# Side-chain choices in a minibinder for holo-[acyl-carrier-protein] synthase

The target is bacterial holo-[acyl-carrier-protein] synthase, the enzyme that attaches the phosphopantetheine arm to acyl carrier protein.

Target sequence: MIKGIGIDIIEIDRIGQAISKNNGFMDRIFTLNEQRLFEEKNNIMETIAGHFAAKEATAKALGTGIRNMKWKDIEILKDSLGKPYVELHNNAKTLADSMHIEQILISISHNKSNAVAQAIAI

Starting minibinder, 84 residues: SAAVVASVLQLIFKTFKEILDLVAQYNPKMAKEFTKKYEAAVKKYNQALKEKDDDKMEAKLEKVKAETLNVVAQLDAAIRKANQ

Computed backbone of the complex, before any changes:
């Protein structure tokens, strides 16, 4: 049973600006695991923007947006085949459990200027 | 620019179509309803591309983008209501 959906769009340049204007942005938004993943990809902005969009899309699929949880509570990782997946922590995990969400399916795509992500809670 | 908004809309349409295909496996009636709204948005997108003034084209495409994202939000609300 589908429990919720979300789509989010992020201008890649805006993520680059946020990082350059705020030394704490990366640490506030992304877990150490996510940051290591970005470093493996030479910190290309498309990847970072795509992961941010996926966090937003996941928050929408949970039905609340980011309210009452932290950005790090929605962790976007990649499996051994490079497919993105979601790990939920703390308040995000509690919310998903209360909704009986078994899985959140995500996909991420981008062009030169924007990243788009979707999340489907099942 | 109009070209940028058009390319963003193509990503949104691809993504929304994937969602509709998955919804069709669980609720075919809901998927059919929202596929009509999706197709209406694609039609408006194609009409916007006929605009020769780049600023006017961009404005029309931004309107289609906002409308399409609103349809996605409507689908989410319908999913949640069906689960009550």
């Amino acid at each position: 049973m589908i429990k919720g959906i979300g789509i989010d769009i992020i201008e890649i340049d805006r993520i680059g600006q946020a990082i350059s204007k705020n030394n704490g942005f990366m640490d506030r938004i992304f877990t150490l695991n996510e940051q290591r993943l970005f470093e493996e990809k030479n910190n290309i902005m498309e990847t970072i923007a795509g992961h941010f969009a996926a966090k937003e899309a996941t928050a929408k699929a949970l039905g609340t947006g980011i309210r009452n949880m932290k950005w790090k509570d929605i962790e976007i990782l990649k499996d051994s085949l490079g497919k993105p997946y979601v790990e939920l922590h703390n308040n995000a995990k509690t919310l998903a459990d209360s909704m009986h969400i078994e899985q959140i399916l995500i996909s991420i795509s981008h062009n030169k200027s924007n990243a788009v992500a979707q999340a489907i809670a099942i | 620019s109009a070209a940028v908004v058009a390319s963003v809309l193509q990503l949104i349409f691809k993504t929304f179509k994937e969602i509709l295909d998955l919804v069709a496996q669980y609720n075919p009636k809901m998927a059919k309803e929202f596929t009509k709204k999706y197709e209406a948005a694609v039609k408006k997108y194609n009409q916007a591309l006929k605009e020769k003034d780049d600023d006017k084209m961009e404005a029309k495409l931004e309107k289609v983008k906002a409308e399409t994202l609103n349809v996605v939000a409507q689908l989410d609300a319908a999913i949640r209501k069906a689960n009550q």

The site lies mostly on the target's strands, where nonpolar I5, I7, I9, L105, V116, I120 and I122 mix with polar S107, S109, H110, N114 and Q118. It also takes in loop residues such as M1, I2 and N111, and a helical stretch around K60 and A61. The binder meets this surface with helices 1 and 3.

All structures and binding effects here are computed; none has been measured. Each round makes one replacement in the binder and compares it with the baseline, the best design so far.

## Round 1: R80->Q

R80->Q is predicted to diminish binding. From helix 3, the arginine hydrogen-bonds to the backbone of target K60 and A61. Glutamine gives up both partners and bonds to the backbone of target K3 instead. Its shorter, neutral side chain is probably a poor substitute for a long, charged one with several hydrogen-bond donors. R80 stays.

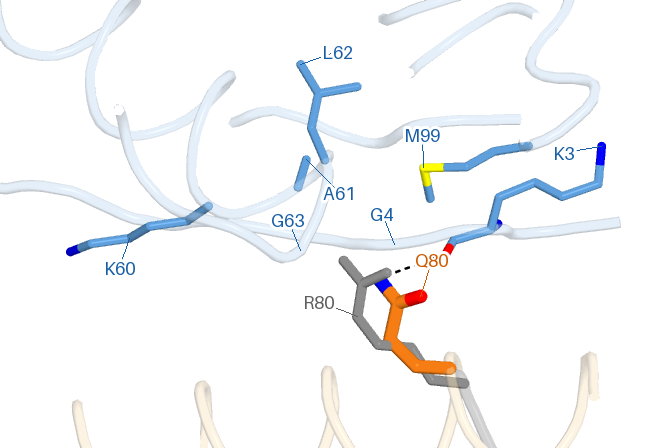
R80->Q near target K3, K60 and A61, with the old side chain gray, the new one orange and target residues blue. In every panel, a dashed line is a polar contact in that particular model; the discussion ignores those that don't recur across predictions.

## Round 2: V8->L

With V8->L, predicted affinity rises. This helix 1 position rests against target I9 and N114 both before and after, so the gain involves no new partner. Leucine is one carbon larger and may fill the space beside the target's isoleucine more snugly; it also generally suits a helix better than valine. L8 enters the baseline.

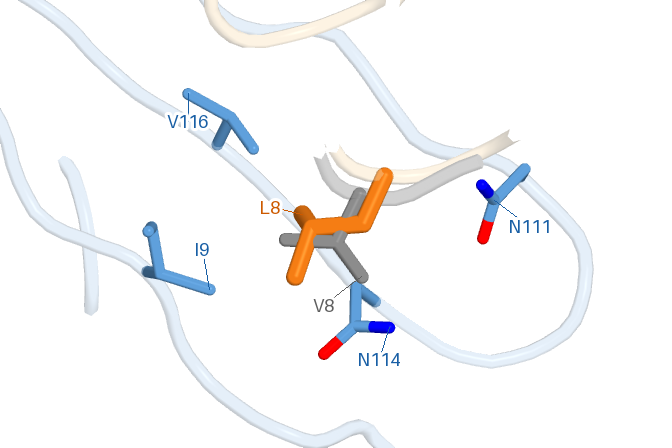
V8->L beside target I9, N111, N114 and V116.

## Round 3: I19->S

The I19->S variant is predicted to bind worse. Isoleucine, on helix 1, lies against target I5, Q118 and I120. Serine offers only a hydrogen bond to Q118, while binder E18 loses its own bond to that residue. A small hydroxyl apparently cannot repay the loss of nonpolar contact with the target's isoleucines. The baseline keeps I19.

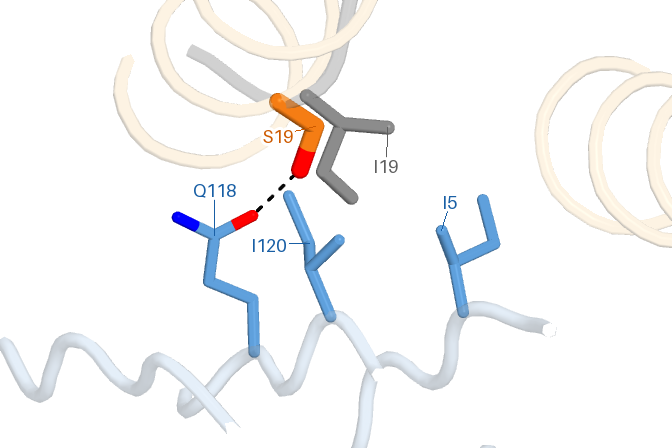
I19->S with target I5, Q118 and I120.

## Round 4: L8->Q

L8->Q is inferior by the score. Glutamine still meets target I9 and N114 and adds a hydrogen bond to N114, which binder S7 and L11 now reach too. However, binder T15 loses target V116, and binder L69 loses target I9. The added polar contacts seem to be worth less than nonpolar packing here, and leucine is retained.

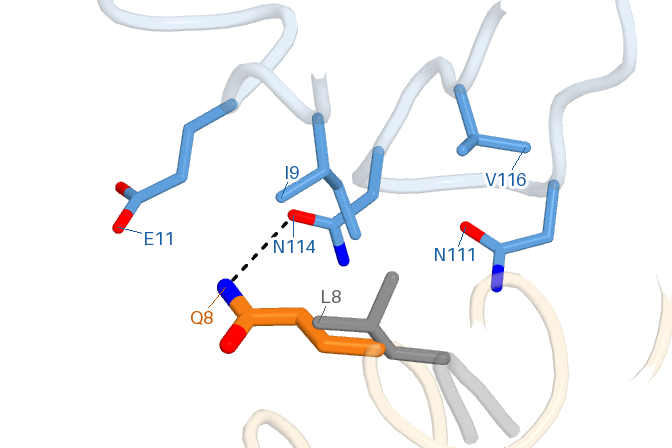
L8->Q among target I9, N111, N114 and V116.

## Round 5: R80->H

Predicted affinity falls with R80->H. Histidine only grazes target K3, G4 and G63, and arginine's hydrogen bonds to the target backbone at K60 and A61 disappear. The ring can form hydrogen bonds in principle, but it probably lacks the reach to make these ones. The baseline is unchanged.

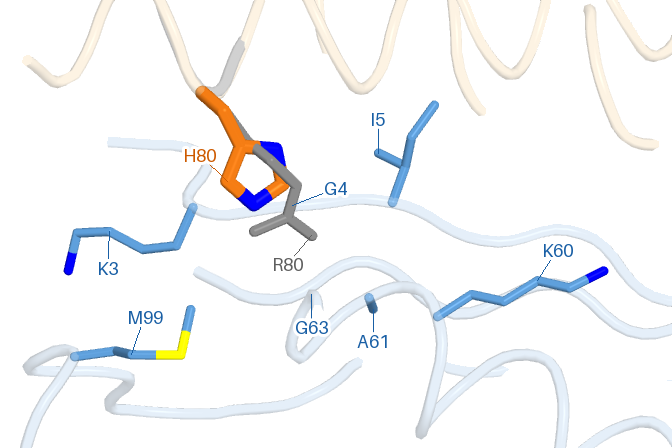
R80->H near target K3, G4, K60, A61 and G63.

## Round 6: L75->F

L75->F is predicted to diminish binding. Leucine and phenylalanine both contact target I5 from helix 3, so the contacts do not explain the difference. One possibility is that a broad, rigid ring fits this space less comfortably than a branched aliphatic chain. L75 remains.

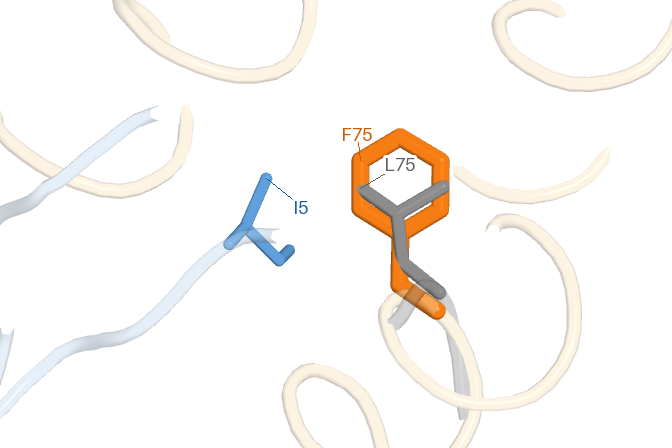
L75->F next to target I5.

## Round 7: I19->F

With I19->F, predicted affinity falls sharply. The ring keeps isoleucine's target partners, I5, Q118 and I120, but contacts change elsewhere: binder L22 gains target I2, binder L69 gains target I7, and binder T15 loses target V116. This suggests that the extra bulk disturbs how the helices sit. Taken with serine, it points to a need for the right size as well as nonpolar character. I19 is kept.

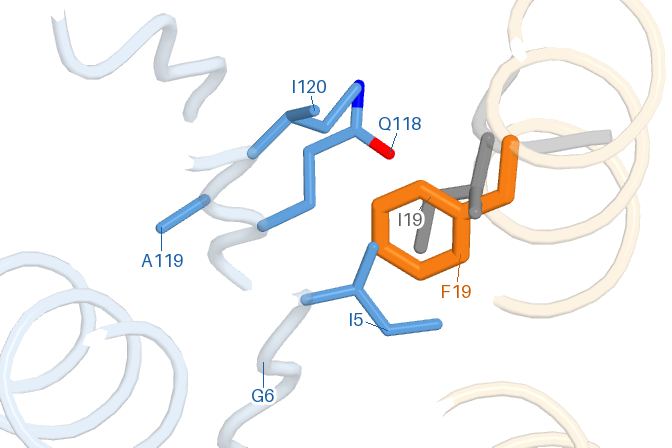
I19->F beside target I5, G6, Q118 and I120.

## Round 8: L8->F

The L8->F variant is predicted to bind far worse. Phenylalanine still touches target I9 and N114. Binder L11 trades target H110 for N114, binder L69 loses target I9, and binder K14 gains a hydrogen bond to target S109. The ring plausibly overfills a space that leucine fits, so the benefit of growing beyond valine has a limit. L8 stays.

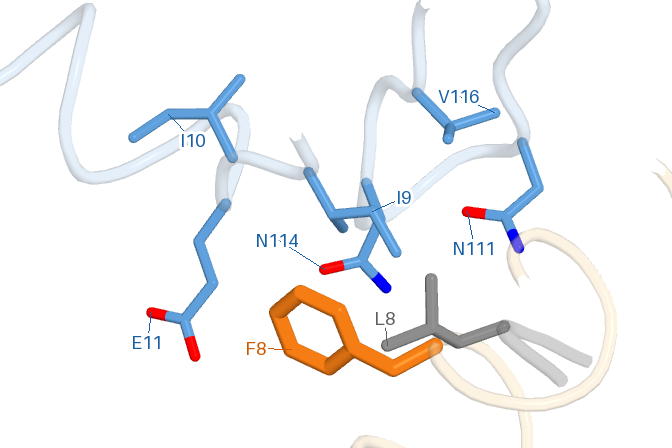
L8->F with target I9, N111, N114 and V116.

## Round 9: L75->Y

By the score, L75->Y is inferior to the baseline. Tyrosine lies against target I5 as leucine does, and its hydroxyl finds no hydrogen bond on the target. The contacts again give no clear cause, although a second aromatic residue with the same outcome supports a preference for leucine's shape. The replacement is dropped.

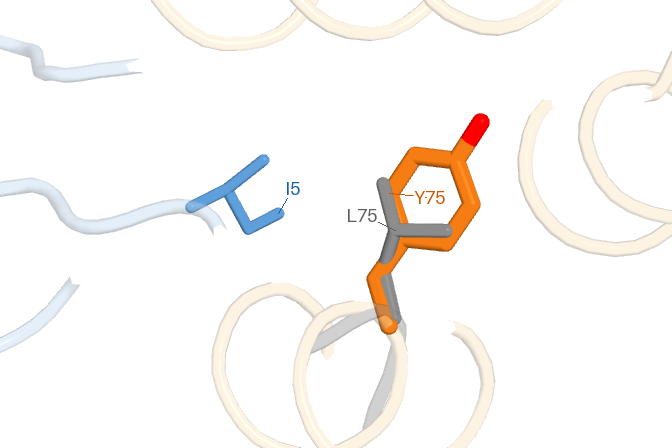
L75->Y alongside target I5.

## Round 10: L75->P

L75->P is predicted to diminish binding greatly. Proline retains the contact with target I5, but the binder shifts on the target. Binder T15 loses target I7, binder I19 loses target I5, and binder E18 no longer bonds to target Q118. New contacts from binder L11 and T15 do not make up for this.

Proline lacks a backbone NH and tends to break helices, so a distortion of helix 3 probably unseats helix 1 as well. Leucine is retained.

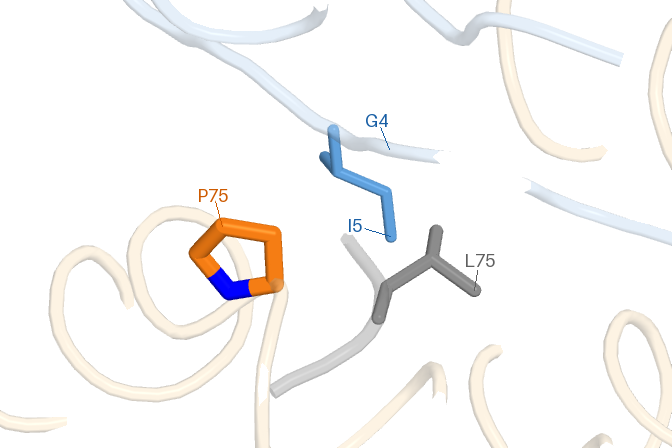
L75->P near target G4 and I5, with the old binder laid onto the new pose.

## Round 11: R80->L

The design carrying R80->L is predicted to bind worse. Leucine's side chain cannot hydrogen-bond to the backbone of target K60 and A61, and it makes no lasting contact with the target at all. Glutamine, histidine and leucine all lose these bonds, which makes that loss the likely common cause. R80 stays.

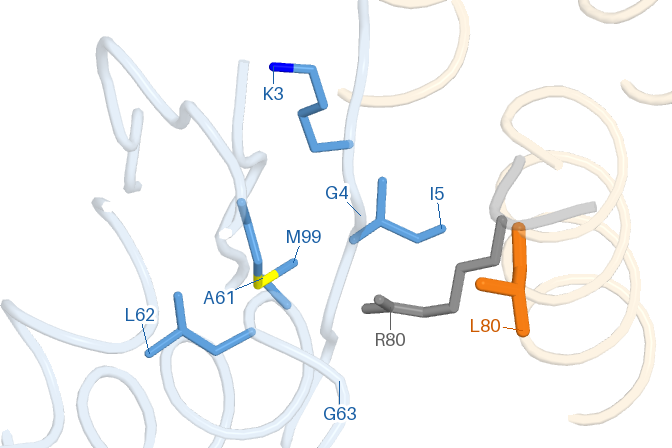
R80->L near target K3, G4, A61, L62 and G63.

## Round 12: Y26->I

Predicted affinity falls with Y26->I. Tyrosine, on helix 1, covers target M1 and I2, whereas isoleucine reaches only I2. The shorter side chain seems unable to span this part of the target's N-terminus. The baseline keeps Y26.

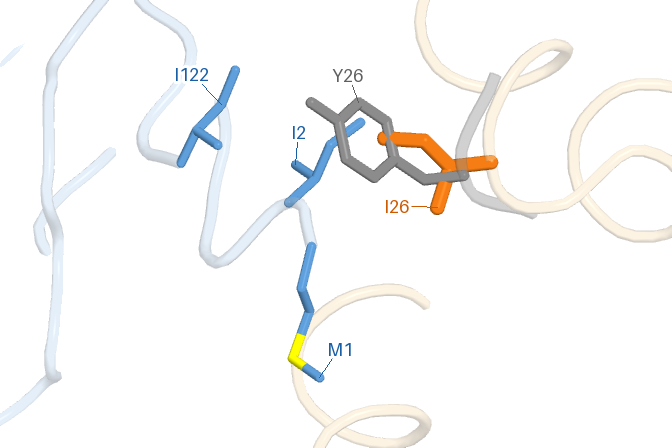
Y26->I with target M1, I2 and I122.

## Round 13: T15->A

T15->A is predicted to boost binding. Threonine, on helix 1, touches target I7, V116 and Q118, while alanine keeps only I7 and Q118. Added contact therefore cannot explain the gain. Alanine may let the helix settle against the strands, avoid burying a hydroxyl, or simply stabilize the helix. A15 joins L8 in the baseline.

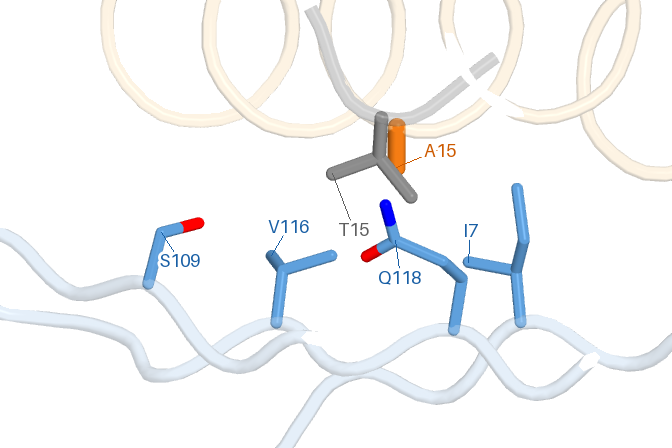
T15->A beside target I7, S109, V116 and Q118.

## Round 14: L22->V

L22->V is superior by the score. Valine preserves this helix 1 position's contact with target I120 and adds target L105. Nearby, binder E18 gains a hydrogen bond to target S107, and binder Y26 reaches target I122. A shorter side chain appears to seat this stretch of helix better, benefiting the turns on either side. V22 is carried forward.

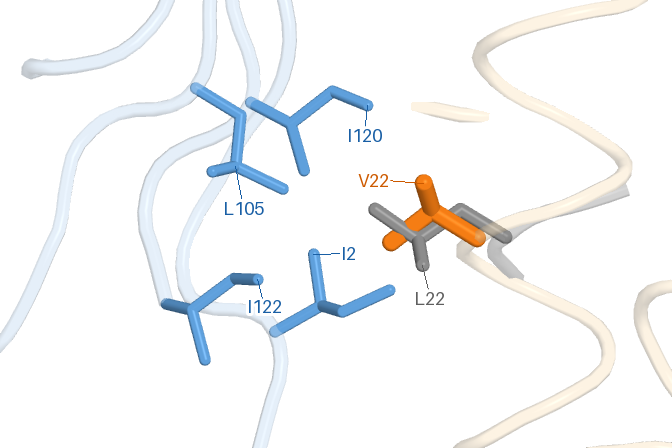
L22->V among target I2, L105, I120 and I122.

## Round 15: Y26->M

Y26->M leaves predicted affinity about the same. Methionine covers target M1, I2 and I122 as tyrosine now does, although binder V22 loses target L105. Compared with the isoleucine result on an earlier baseline, this suggests that reach matters more here than an aromatic ring. With no clear gain, Y26 remains.

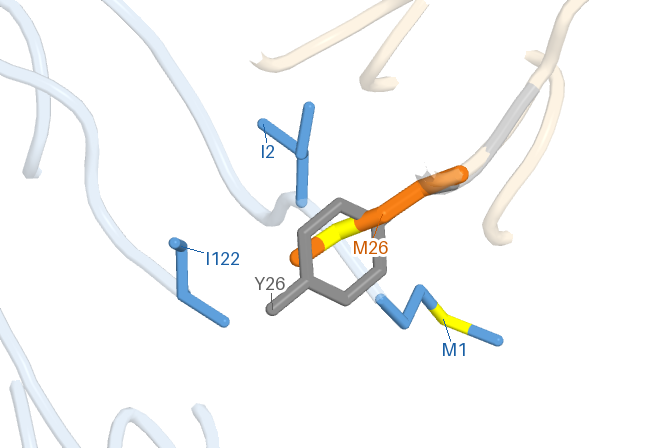
Y26->M next to target M1, I2 and I122.

## Round 16: L11->Y

The L11->Y variant is predicted to bind worse. From helix 1, tyrosine keeps leucine's contacts with target S109, H110, N111 and V116 and adds a hydrogen bond to the H110 backbone. Further along, binder E18 loses its bond to target S107, binder I19 loses target Q118, and binder V22 loses target L105. The larger residue may gain its local bond at the cost of the rest of the helix's fit. L11 is kept.

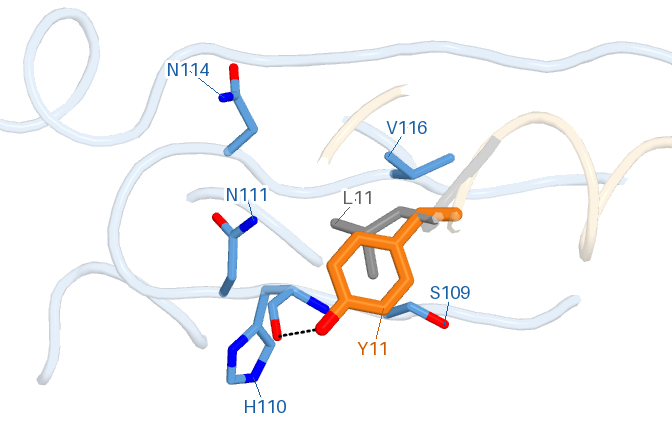
L11->Y with target S109, H110, N111 and V116.

## Round 17: V4->Q

V4->Q is about level with the baseline by the score. Valine, early in helix 1, only brushes target S113 and N114, and glutamine just skims S113. So marginal a position probably has little to gain or lose from a change in polarity. V4 stays.

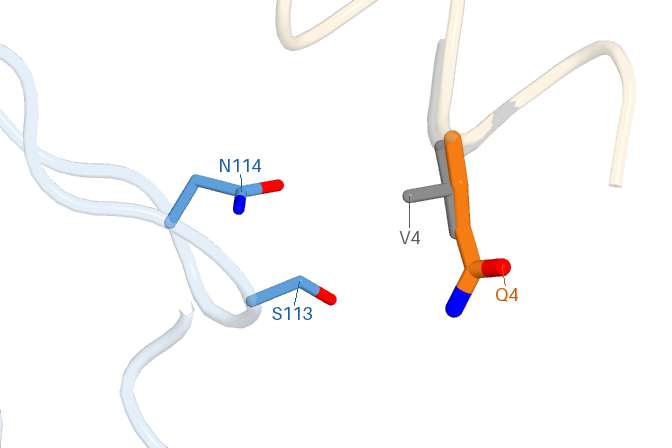
V4->Q near target S113 and N114.

## Round 18: N83->L

Predicted binding is essentially unchanged by N83->L. At the end of helix 3, asparagine touches target M1 and hydrogen-bonds to the backbone of target I2. Leucine loses that bond but rests against both M1 and K3 of the target. The new packing may roughly offset the lost bond, and the baseline retains N83.

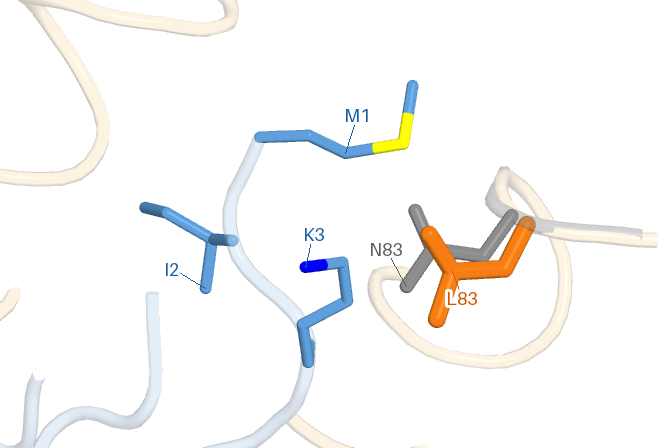
N83->L beside target M1, I2 and K3.

## Round 19: A15->W

With A15->W, predicted affinity falls steeply. Alanine touches target I7 and Q118. Tryptophan leaves I7, spreads over target S107, S109, V116 and Q118, and hydrogen-bonds to S109. Meanwhile binder E18 loses its bond to target S107, and binder V22 trades target L105 for I2. The indole probably acts as a wedge despite its extra partners, consistent with alanine also outranking threonine. A15 stays.

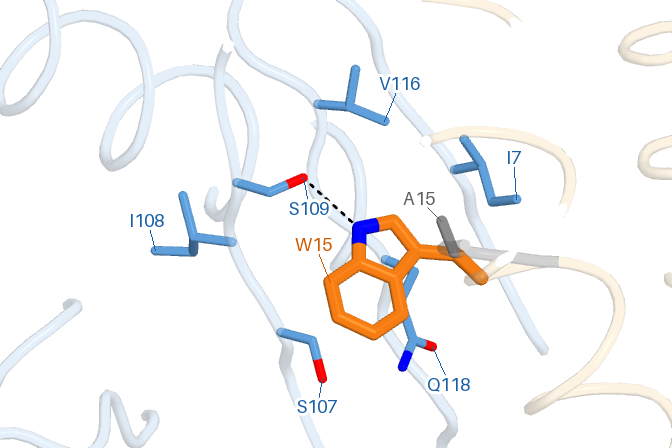
A15->W among target I7, S107, S109, V116 and Q118.

## The best design

The top-ranked variant is the baseline set in round 14, V8->L/T15->A/L22->V. It is predicted to bind far better than the start, and its interface is modelled with confidence.

Final sequence: SAAVVASLLQLIFKAFKEILDVVAQYNPKMAKEFTKKYEAAVKKYNQALKEKDDDKMEAKLEKVKAETLNVVAQLDAAIRKANQ

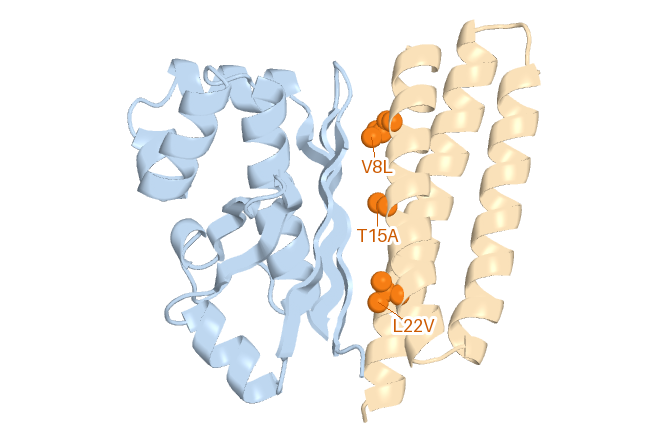
The final complex, with the target pale blue, the binder pale orange and the side chains of V8->L/T15->A/L22->V as orange spheres.

## What this target wants from a binder

The predictions favor a helix 1 face of carefully sized aliphatic residues. Medium side chains suit binder positions 8, 11 and 19: leucine against target I9, leucine against target V116 and its neighbors, and isoleucine among target I5, I7 and I120. Smaller ones suit positions 15 and 22, with alanine over target I7 and Q118 and valine by target L105 and I120. Position 26 appears to need reach across the target's N-terminus, which tyrosine or methionine supplies.

On helix 3, the favored residues are leucine at 75, against target I5, and arginine at 80, bonding to the backbone of target K60 and A61. Binder I12, V23, L69, V72 and I79 add nonpolar contact, and binder S7, E18 and D76 add hydrogen bonds, though no replacement tests these positions. Positions 4 and 83 each tolerate the one alternative tried.

The predictions argue against aromatic bulk at binder positions 8, 11, 15, 19 and 75, and against proline at 75. They also disfavor the polar residues tried at 8 and 19 and the shorter reach of isoleucine at 26 or of the substitutes for arginine at 80. On this surface, an extra hydrogen bond seems to count for little when it costs packing along the helices.